Interviewer: The target is phosphoheptose isomerase, and both starting sequences are here.
Target: MEDKISSAISRHIAAASVLAGDHAALAPIAELLARTVLAGGKILVCGNGGSAADSQHIAAELVGRFKKERRAIAAISLTTDTSILTALANDYGFESVFERQVEALGREGDLLIAISTSGSSPNVLKAAVKARKAGLSVVGFFGKNGGAILPHCDLAFLAPETDTPRVQELHILAAHIICELAEDAVAGK
Starting binder: SPIYLKEPNLVITYYPEDEGGAGLIKVEWKNKKKSEVTEEEEERRVELVKKFQKIVEEYRKKKEQ

The predicted pose of the binder on its target:
């Protein structure tokens, strides 16, 4: 028990320490998000399991506010409507549950945030491929090696970890940073 | 320093974490808008990014010792 506790904490600290510094490592993603918003586009977010919760979390930070009063940012988590999810899974297969929502809701100039700790989740892959063909920008949040989804992204954050819980911790850290930077960029408008 | 893979119309950049990057990969068309990209060029892009992923993976393995 104690070994697992100390190992989890130590791995988190080590991975977070890799991200530590004064470099603008996440700025390109925040800039793309801000440009999408300023051009009138919307943000679609998808992922599975804990990354489905992260998708909802990110959408809430954008539609609400992070730290500053500003206009609501158009953002939708594709992980929330159980009627849509069950209908698509039943009629087209679970691999299609995000792809078809991108088809229905995505427009040229919008942004898809594609979250997969493995980088290879089939339903996230299909969403990224669909988004790219439809003229959306695609930002990936993945683990250390990127996976099969990475080739379909314009930008990708690669958490420096392979263990899913550690990767998800780094994903939400990065997402909070990105939301704050993007909010700052659009709030002055 | 960033690691690059460059083709005439495509640049792929990796910003390593140990140089203050957050493990960011950036893929850019140069001298060409997304609307001007053919299906064959998109397939080539996918191939090049997969090749680049292997280069990044090898780089990270060596840094881990």
């Amino acid at each position: 028990m104690e070994d697992k506790i100390s190992s989890a904490i130590s791995r988190h600290i080590a991975a977070a320490s890799v991200l530590a510094g004064d470099h603008a490592a996440l700025a390109p993603i925040a800039e793309l998000l801000a440009r999408t918003v300023l051009a009138g586009g919307k943000i679609l977010v998808c992922g599975n399991g804990g990354s489905a919760a992260d998708s909802q979390h990110i959408a809430a930070e954008l539609v609400g506010r992070f730290k500053k009063e500003r206009r609501a940012i158009a953002a939708i988590s594709l992980t929330t409507d159980t009627s849509i999810l069950t209908a698509l899974a039943n009629d087209y297969g679970f691999e299609s549950v995000f792809e078809r929502q991108v088809e229905a809701l995505g427009r040229e100039g919008d942004l898809l945030i594609a979250i997969s700790t493995s980088g290879s989740s089939p339903n996230v892959l299909k969403a990224a491929v669909k988004a790219r063909k439809a003229g959306l920008s695609v930002v990936g949040f993945f683990g250390k090696n990127g996976g099969a989804i990475l080739p379909h992204c314009d930008l990708a954050f690669l958490a420096p970890e392979t263990d899913t819980p550690r990767v998800q911790e780094l994903h939400i850290l990065a997402a909070h940073i990105i939301c704050e930077l993007a909010e700052d960029a659009v709030a002055g408008k | 320093s960033p690691i690059y893979l460059k083709e005439p119309n495509l640049v792929i950049t990796y910003y390593p974490e140990d140089e203050g990057g957050a493990g960011l990969i950036k893929v850019e068309w140069k001298n060409k808008k997304k609307s001007e990209v053919t299906e064959e060029e998109e397939e080539r892009r996918v191939e090049l990014v997969k090749k680049f992923q292997k280069i990044v993976e090898e780089y990270r393995k060596k840094k881990e010792q």
No binding was measured: the structures and the effects discussed here all come out of a structure prediction model. The first variant is D18S + K34R, with both mutations in binder loops. How does it do?

Designer: The modelled interface improves plainly, and this variant becomes the parent. Residue 18 has no steady contact with the target as Asp or as Ser. At 34, Lys forms a salt bridge with the target's Asp154 while sitting near the like-charged Arg132. Arg keeps both features, and its side chain adds a hydrogen bond to the backbone of the target's Leu136. The binder's Arg45 also gains a salt bridge with Asp154. Arg can form more hydrogen bonds than Lys, which probably suits this polar corner.

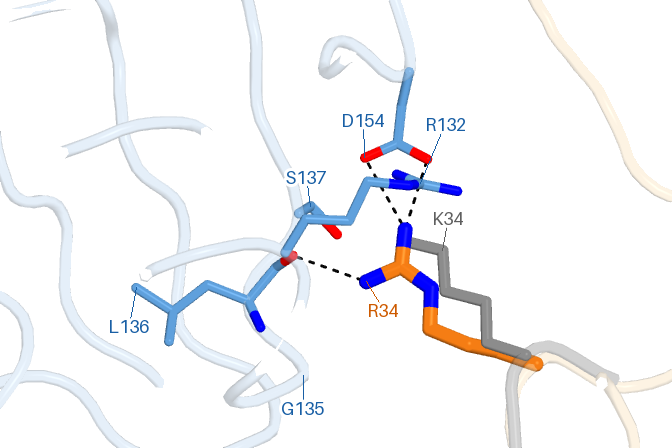
K34R, with the old side chain in gray, the new one in orange, and the target's Arg132, Leu136 and Asp154 among the residues in blue. These views use one predicted model apiece and draw its polar contacts as dashes; some don't hold up in repeat predictions, and the text doesn't count them.

Interviewer: Next is V27A + R34Y. Residue 27 is on the binder's edge strand, and 34 is the loop position just discussed.

Designer: This is a far poorer predicted binder, so the parent stays. In the parent, Val27 pairs backbone to backbone with the target's Asp154, and Arg34 holds the salt bridge and hydrogen bond described above. With both mutations, the model no longer settles on a placement for the binder, so there are no new contacts to read. Tyr has no positive charge to offer Asp154, which may contribute, but the two mutations can't be separated.

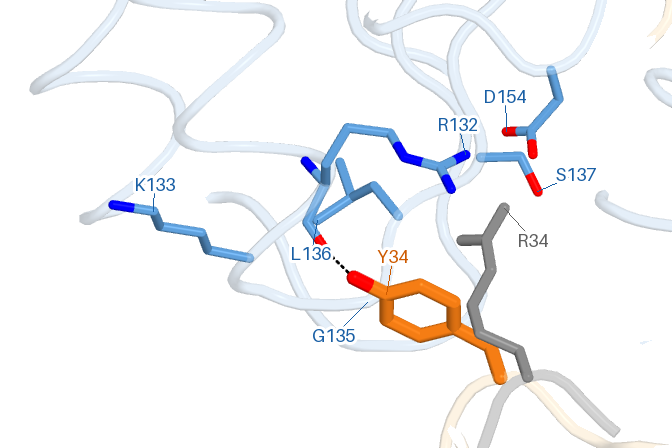
R34Y, drawn with the target's Arg132, Leu136 and Asp154.

Interviewer: R45Y + Q53R puts two changes on the binder's long helix. What happens?

Designer: It is computed to be strongly unfavorable, and the parent is kept. Arg45 is a busy residue: it lies against the target's Arg132, forms a salt bridge with Asp154, and uses its side chain to hydrogen-bond to the backbone of Pro151 and Cys153. Gln53 reaches the backbone of Gly147 and touches Leu150 and Pro151. The variant has no reliable modelled position. Tyr can't replace the charge of Arg45, a likely part of the problem, though Q53R may matter as well.

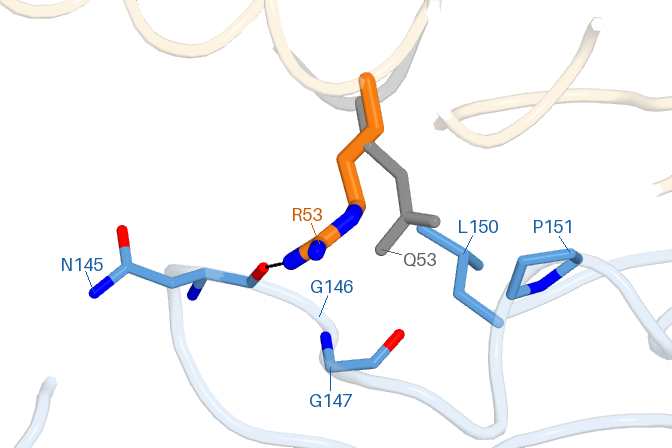
Q53R, drawn with the target's Asn145, Gly147, Leu150 and Pro151.

Interviewer: Now E17F + G21E, both in the loop leading into the binder's edge strand.

Designer: The modelled interface improves greatly, and the variant becomes the new parent. Glu17 rests against the target's Val18 and Pro160, so an acidic side chain faces nonpolar neighbors. Phe17 instead touches Val18, Leu19, Ala25 and Phe157. Gly21 gives up a hydrogen bond from its own backbone to the target's Asp22, and Glu21 now touches Val18. A large nonpolar side chain plausibly suits the greasy surroundings of 17 better than a charged one, but the share owed to G21E is unknown.

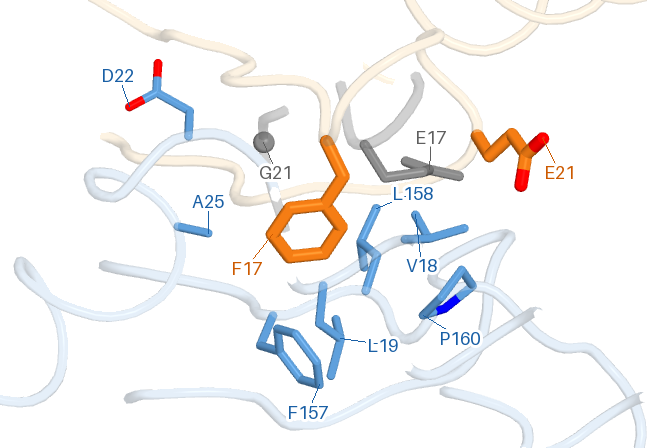
E17F and G21E, drawn with the target's Val18, Leu19, Ala25, Phe157 and Pro160.

Interviewer: F17A + E42Q returns to position 17 and adds a mutation near the start of the helix.

Designer: It is expected to hurt badly, so Phe17 and Glu42 remain. Ala17 keeps only slight contact with the target's Val18 and Asp22, losing Leu19, Ala25 and Phe157. Gln42 still lies against the target's Arg132 but, being uncharged, can't keep Glu42's salt bridge with it. The small Ala probably leaves much of the nonpolar patch uncovered. How much the lost salt bridge adds can't be told from this pair.

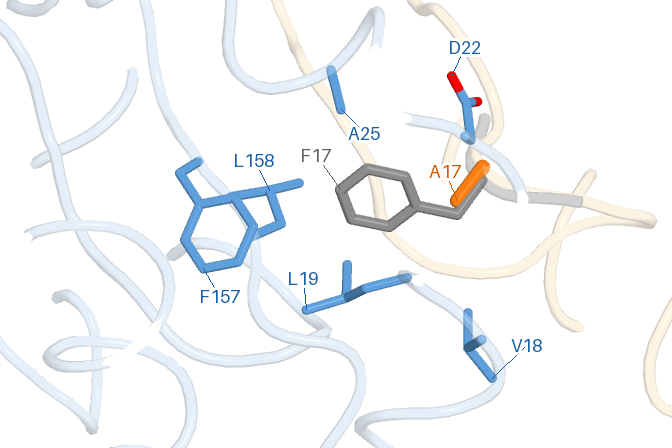
F17A, drawn with the target's Val18, Leu19, Asp22, Ala25 and Phe157.

Interviewer: Q53N + R60K makes two conservative changes on the helix, one shortening an amide and one keeping a positive charge.

Designer: This one is a plainly poorer predicted binder, and the parent stands. Asn53 swaps the hydrogen bond to the backbone of the target's Gly147 for one to Asn145, and it keeps Leu150 but loses Pro151. Lys60 still hydrogen-bonds to the backbone of the target's Lys144, without the side-chain packing Arg60 had there. Asn is shorter than Gln, which may explain the altered reach at 53. Either mutation could be responsible for the decline.

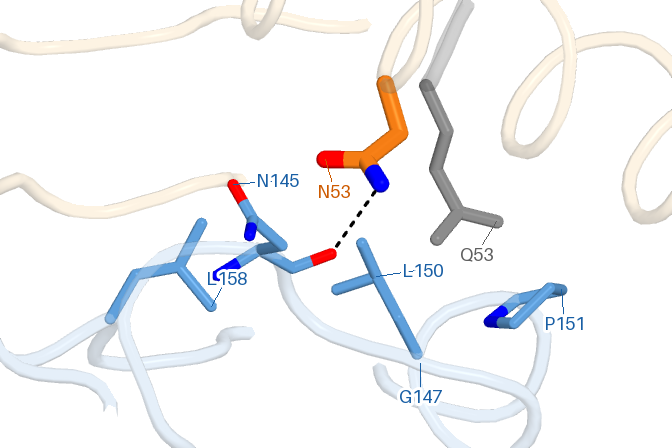
Q53N, drawn with the target's Asn145, Gly147, Leu150 and Pro151.

Interviewer: What about I25A + Q53R, one mutation in the middle of the edge strand and one on the helix?

Designer: The modelled interface deteriorates severely, and the parent is unchanged. Ile25 touches the target's Leu150 and Leu158, and its backbone pairs with that of Ala156. Gln53 contributes the contacts already described. Here the prediction gives no dependable placement, so neither new side chain can be assessed. Ala offers less nonpolar surface than Ile, a possible weakness between two leucines, but Q53R is also present in another variant that fails to settle.

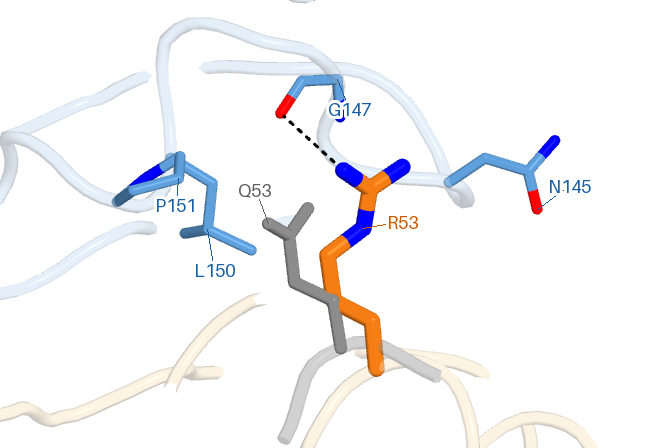
Q53R, here from the variant with I25A, drawn with the target's Asn145, Gly147, Leu150 and Pro151.

Interviewer: F17L + K26Q tries another nonpolar residue at 17, alongside a strand mutation.

Designer: The predicted effect is neutral, so the parent is retained. Leu17 keeps the target's Val18 and Leu19 and picks up Asp22 and Pro160, but loses Ala25 and Phe157. Gln26 touches the target's Leu155 just as Lys26 does, and the binder's Ala22 gains contact with Lys144. Leu is still sizable and nonpolar, which may be why it holds up here.

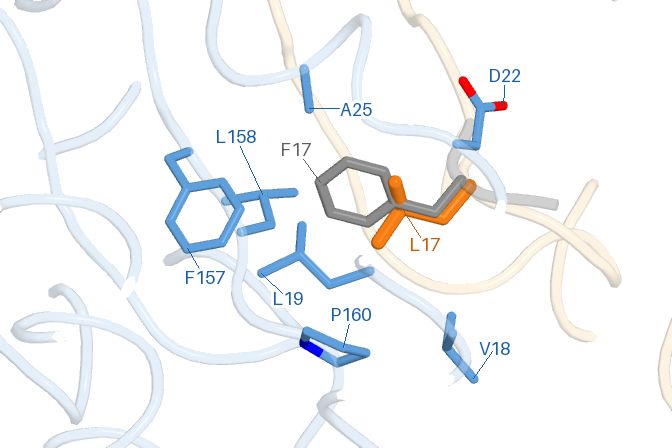
F17L, drawn with the target's Val18, Leu19, Ala25, Phe157 and Pro160.

Interviewer: E21D + R45N shortens an acid in the loop and replaces the helix arginine with a neutral residue.

Designer: It is computed to be highly unfavorable, and neither mutation is carried forward. In the parent, Glu21 touches the target's Val18, while Arg45 has its salt bridge with Asp154 and its hydrogen bonds to the Pro151 and Cys153 backbones. The model can't place this variant with any assurance. Asn45 has no charge for Asp154, a likely handicap, though E21D can't be cleared of blame.

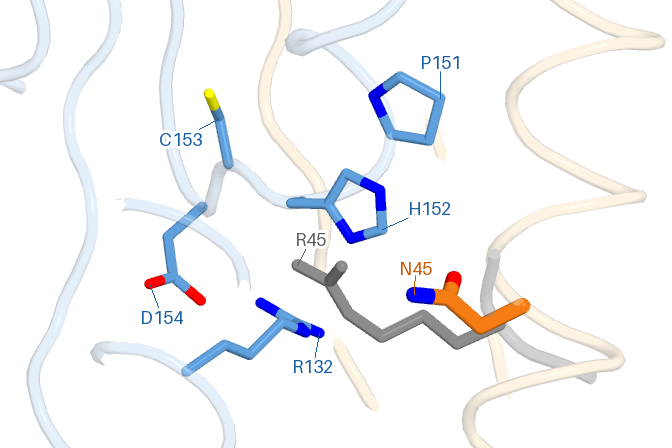
R45N, drawn with the target's Arg132, Pro151, Cys153 and Asp154.

Interviewer: F17Y + Q53H keeps an aromatic ring at 17 and puts another ring on the helix.

Designer: The variant is expected to hurt, by a clear but not drastic margin, so the parent stays. Tyr17 keeps every contact of Phe17 and adds the target's Asp22. His53 loses the hydrogen bond to Gly147's backbone and the contact with Pro151, gaining a hydrogen bond to the backbone of Asn145. Asn53 shows that same shift in another poorer variant, so the change at 53 may be the costly one. Tyr's added polarity can't be excluded.

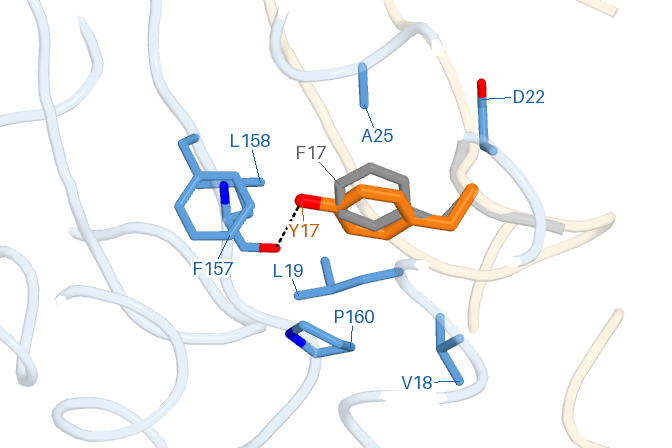
F17Y, drawn with the target's Val18, Leu19, Asp22, Ala25 and Phe157.

Interviewer: A22M + L24F enlarges two side chains, one in the loop and one at the start of the edge strand.

Designer: This is a far poorer predicted binder, and the parent is kept. Ala22 touches the target's Leu158, Ala159 and Pro160; Met22 keeps only Leu158. Phe24 retains Ala25, Pro28 and Leu155 but drops Ile29. Elsewhere, the binder's Phe17 loses Ala25, Ile25 loses Leu158, and Glu64 loses its salt bridge with Lys144. The added bulk probably fits poorly here, although the pair doesn't show which side chain does the harm.

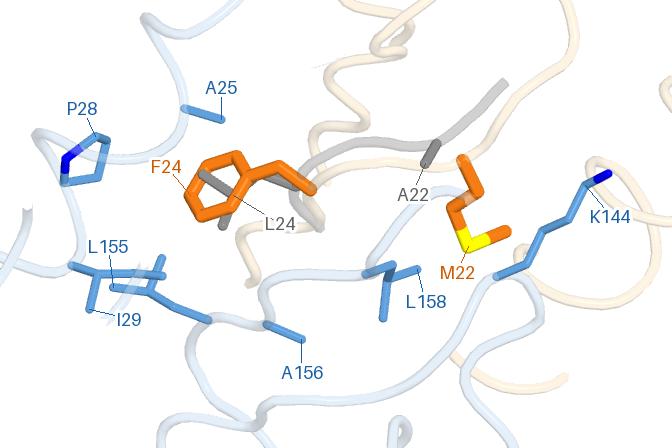
A22M and L24F, drawn with the target's Ala25, Pro28, Ile29, Leu155 and Leu158.

Interviewer: V49A + R60Q trims a nonpolar helix residue and removes a charge further along.

Designer: The modelled interface deteriorates sharply, so both original residues stay. Ala49 keeps the target's Pro151 but loses Leu150. Gln60 only grazes Lys144 and Asn145, without Arg60's hydrogen bond to the Lys144 backbone. The binder's Arg45 also loses its Asp154 salt bridge and its hydrogen bond to Cys153, and Gln53 loses Pro151. Smaller side chains may grip less here, but the losses at 45 suggest a wider disturbance.

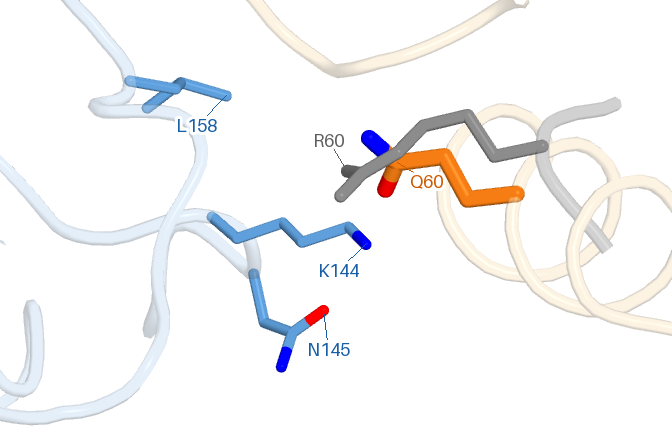
R60Q, drawn with the target's Lys144, Asn145 and Leu158.

Interviewer: R45K + V49I keeps a positive charge at 45 and a branched nonpolar side chain at 49.

Designer: Even so, it is computed to be very unfavorable, and the parent doesn't change. Arg45 has the salt bridge and backbone hydrogen bonds already described, while Val49 touches the target's Leu150 and Pro151. No trustworthy placement emerges for the variant. Lys has fewer hydrogen-bonding groups than Arg, so charge alone may not be enough at 45. V49I could also play a part.

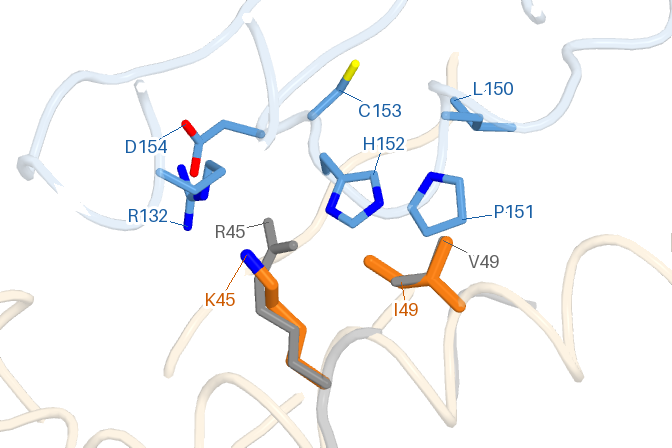
R45K and V49I, drawn with the target's Arg132, Leu150, Pro151, Cys153 and Asp154.

Interviewer: E19D + A22G makes two small changes in the loop, shortening an acid and removing a methyl group.

Designer: The modelled interface improves plainly, and this variant replaces the parent. Glu19 has no steady contact, whereas Asp19 touches the target's Val18. Gly22 makes only light contact with Lys144, Leu158, Ala159 and Pro160. Meanwhile the binder's Glu21 reaches Lys144 and Pro160, and Glu64 loses its salt bridge with Lys144. The opposite charges of Glu21 and Lys144 may help, but the contacts don't show which mutation matters more.

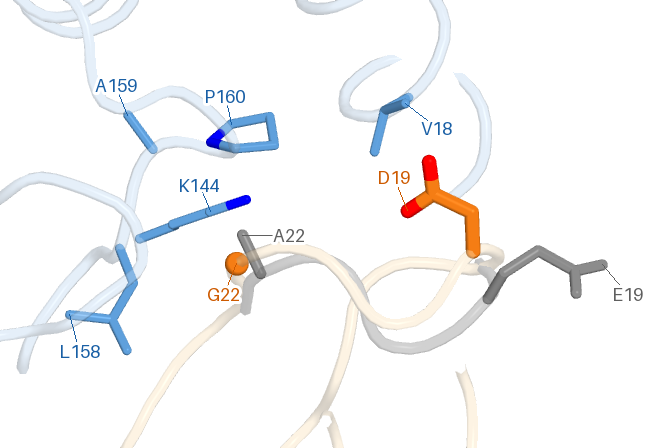
E19D and A22G, drawn with the target's Val18, Lys144, Leu158 and Pro160.

Interviewer: G23L + R45I adds a large side chain to the edge strand and a nonpolar one at 45.

Designer: It is expected to hurt severely, leaving the parent in place. Gly23 pairs backbone to backbone with the target's Leu158, and Arg45 anchors the polar stretch around Asp154. With both mutations, the binder's position is left unresolved. Ile can't make a salt bridge with Asp154, which likely counts against it, while any effect of Leu23 remains hidden.

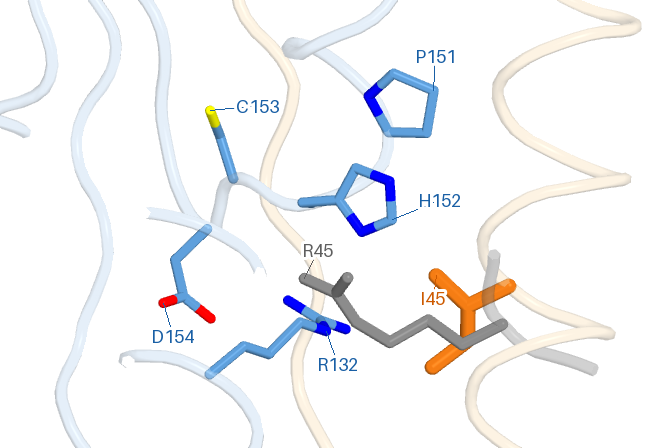
R45I, drawn with the target's Arg132, Pro151, Cys153 and Asp154.

Interviewer: V49A + R60Q comes up again, now on a parent carrying Asp19 and Gly22. Does the background matter?

Designer: It does: this time there is essentially no predicted change, and the parent is kept. Ala49 again loses Leu150 and keeps Pro151. Gln60, however, now holds the hydrogen bond to the Lys144 backbone, though not Arg60's hydrogen bond to Asn145. The binder's Glu64 regains its salt bridge with Lys144, while Glu21 and Gln53 lose Pro160 and Pro151 respectively. Those gains and losses may roughly cancel.

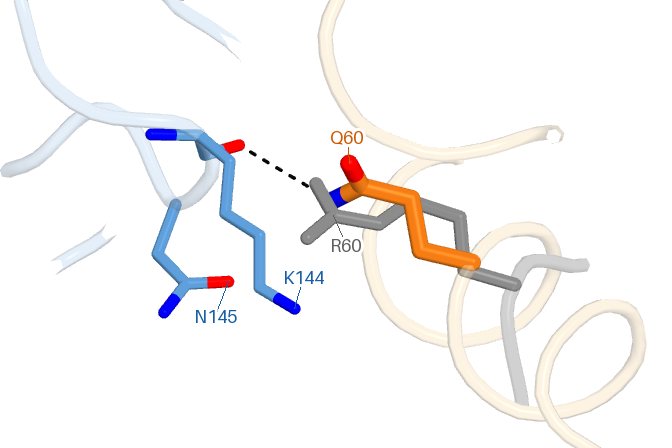
R60Q on the newer parent, drawn with the target's Lys144 and Asn145.

Interviewer: I25W + K50Y introduces two large aromatic side chains, on the strand and on the helix.

Designer: The result is a plainly poorer predicted binder, so the parent remains. Trp25 keeps the target's Leu150 and Leu158 and the backbone pairing with Ala156. Tyr50 has only a faint contact with Pro151, which Lys50 covers better. The binder's Glu21 loses Pro160, and Arg60 loses its hydrogen bond to Lys144's backbone. Extra bulk may be disturbing the neighbors, but the contacts don't say which residue is at fault.

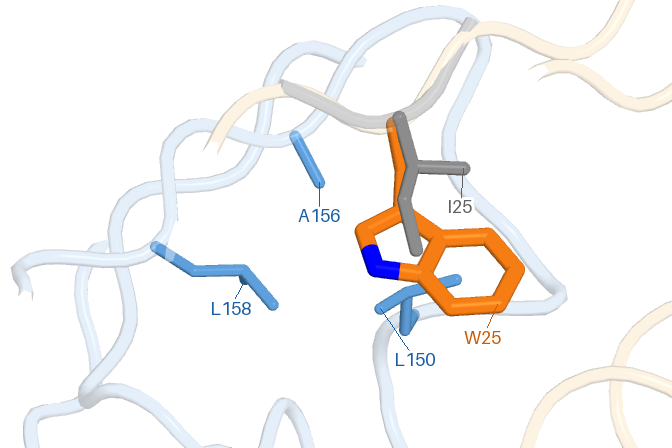
I25W, drawn with the target's Leu150, Ala156 and Leu158.

Interviewer: And R45F + V46L, two adjacent helix positions, both now nonpolar?

Designer: It is computed to be far less favorable, and the parent stands. Phe45 touches the target's Pro151 but loses Arg45's salt bridge with Asp154 and its backbone hydrogen bonds. Leu46 moves from His152 to Pro151. The binder's Arg34 picks up a salt bridge with Asp154 but loses its hydrogen bond to Arg132's backbone, and Val49 and Lys50 lose contacts too. A nonpolar ring probably can't replace a charged side chain here, though V46L may add to the damage.

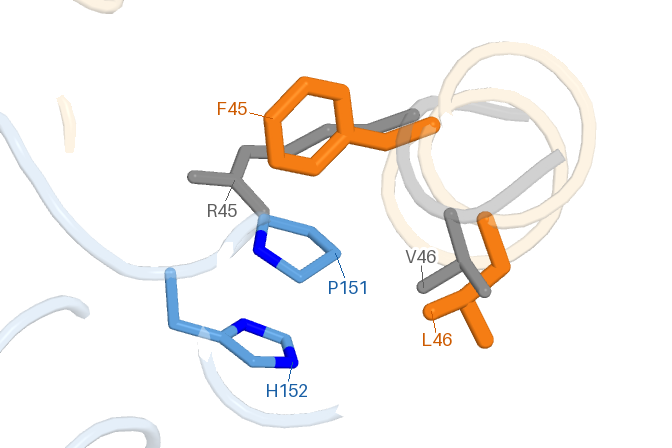
R45F and V46L, with the old binder laid onto the new pose and the target's Pro151 and His152 drawn.

Interviewer: Which design comes out on top overall?

Designer: The E19D + A22G variant, which also carries E17F, D18S, G21E and K34R. It is a far better predicted binder than the starting design.
Final binder: SPIYLKEPNLVITYYPFSDGEGGLIKVEWKNKKRSEVTEEEEERRVELVKKFQKIVEEYRKKKEQ

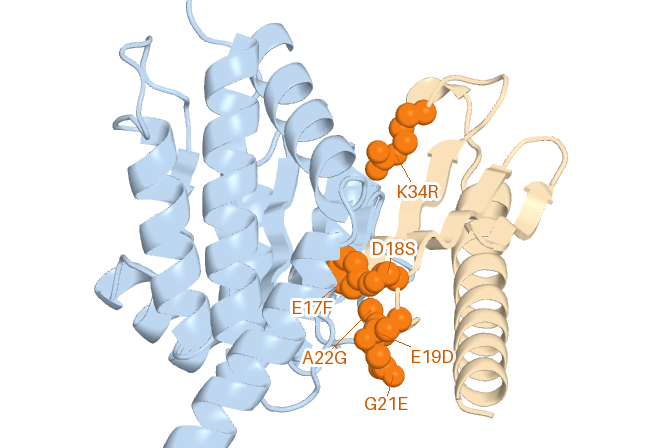
The whole final complex, with the target in pale blue, the binder in pale orange, and the side chains that differ from the start as orange spheres.

Interviewer: So what does this target want from a binder?

Designer: The predictions favor a sizable nonpolar side chain at 17, against the target's Val18 and Leu19. Phe and Leu come out level, while Ala and Tyr do worse in pairs with other mutations. Nearby, they favor Glu at 21, close to Lys144, and a small residue at 22.

Along the edge strand, binder residues 23, 25 and 27 pair with the target's backbone from Asp154 to Leu158. Leu24 and Ile25 add nonpolar contact, and none of the replacements tried there helps.

The polar center calls for Arg at 45, beside Asp154. Tyr, Asn, Lys, Ile and Phe all accompany large predicted losses, though always with a second mutation. Arg also looks best at 34, and Glu42 offers a salt bridge to Arg132. Gln is favored at 53, where Asn, His and Arg all appear in poorer variants.

Positions 49 and 60 depend on background: trimming both is very costly on one parent and neutral on another. What the predictions advise against is a charge at 17, loss of the arginine at 45, and extra bulk around 22 to 25. Since nearly every lesson comes from paired mutations, single changes would be the clearest way to test them.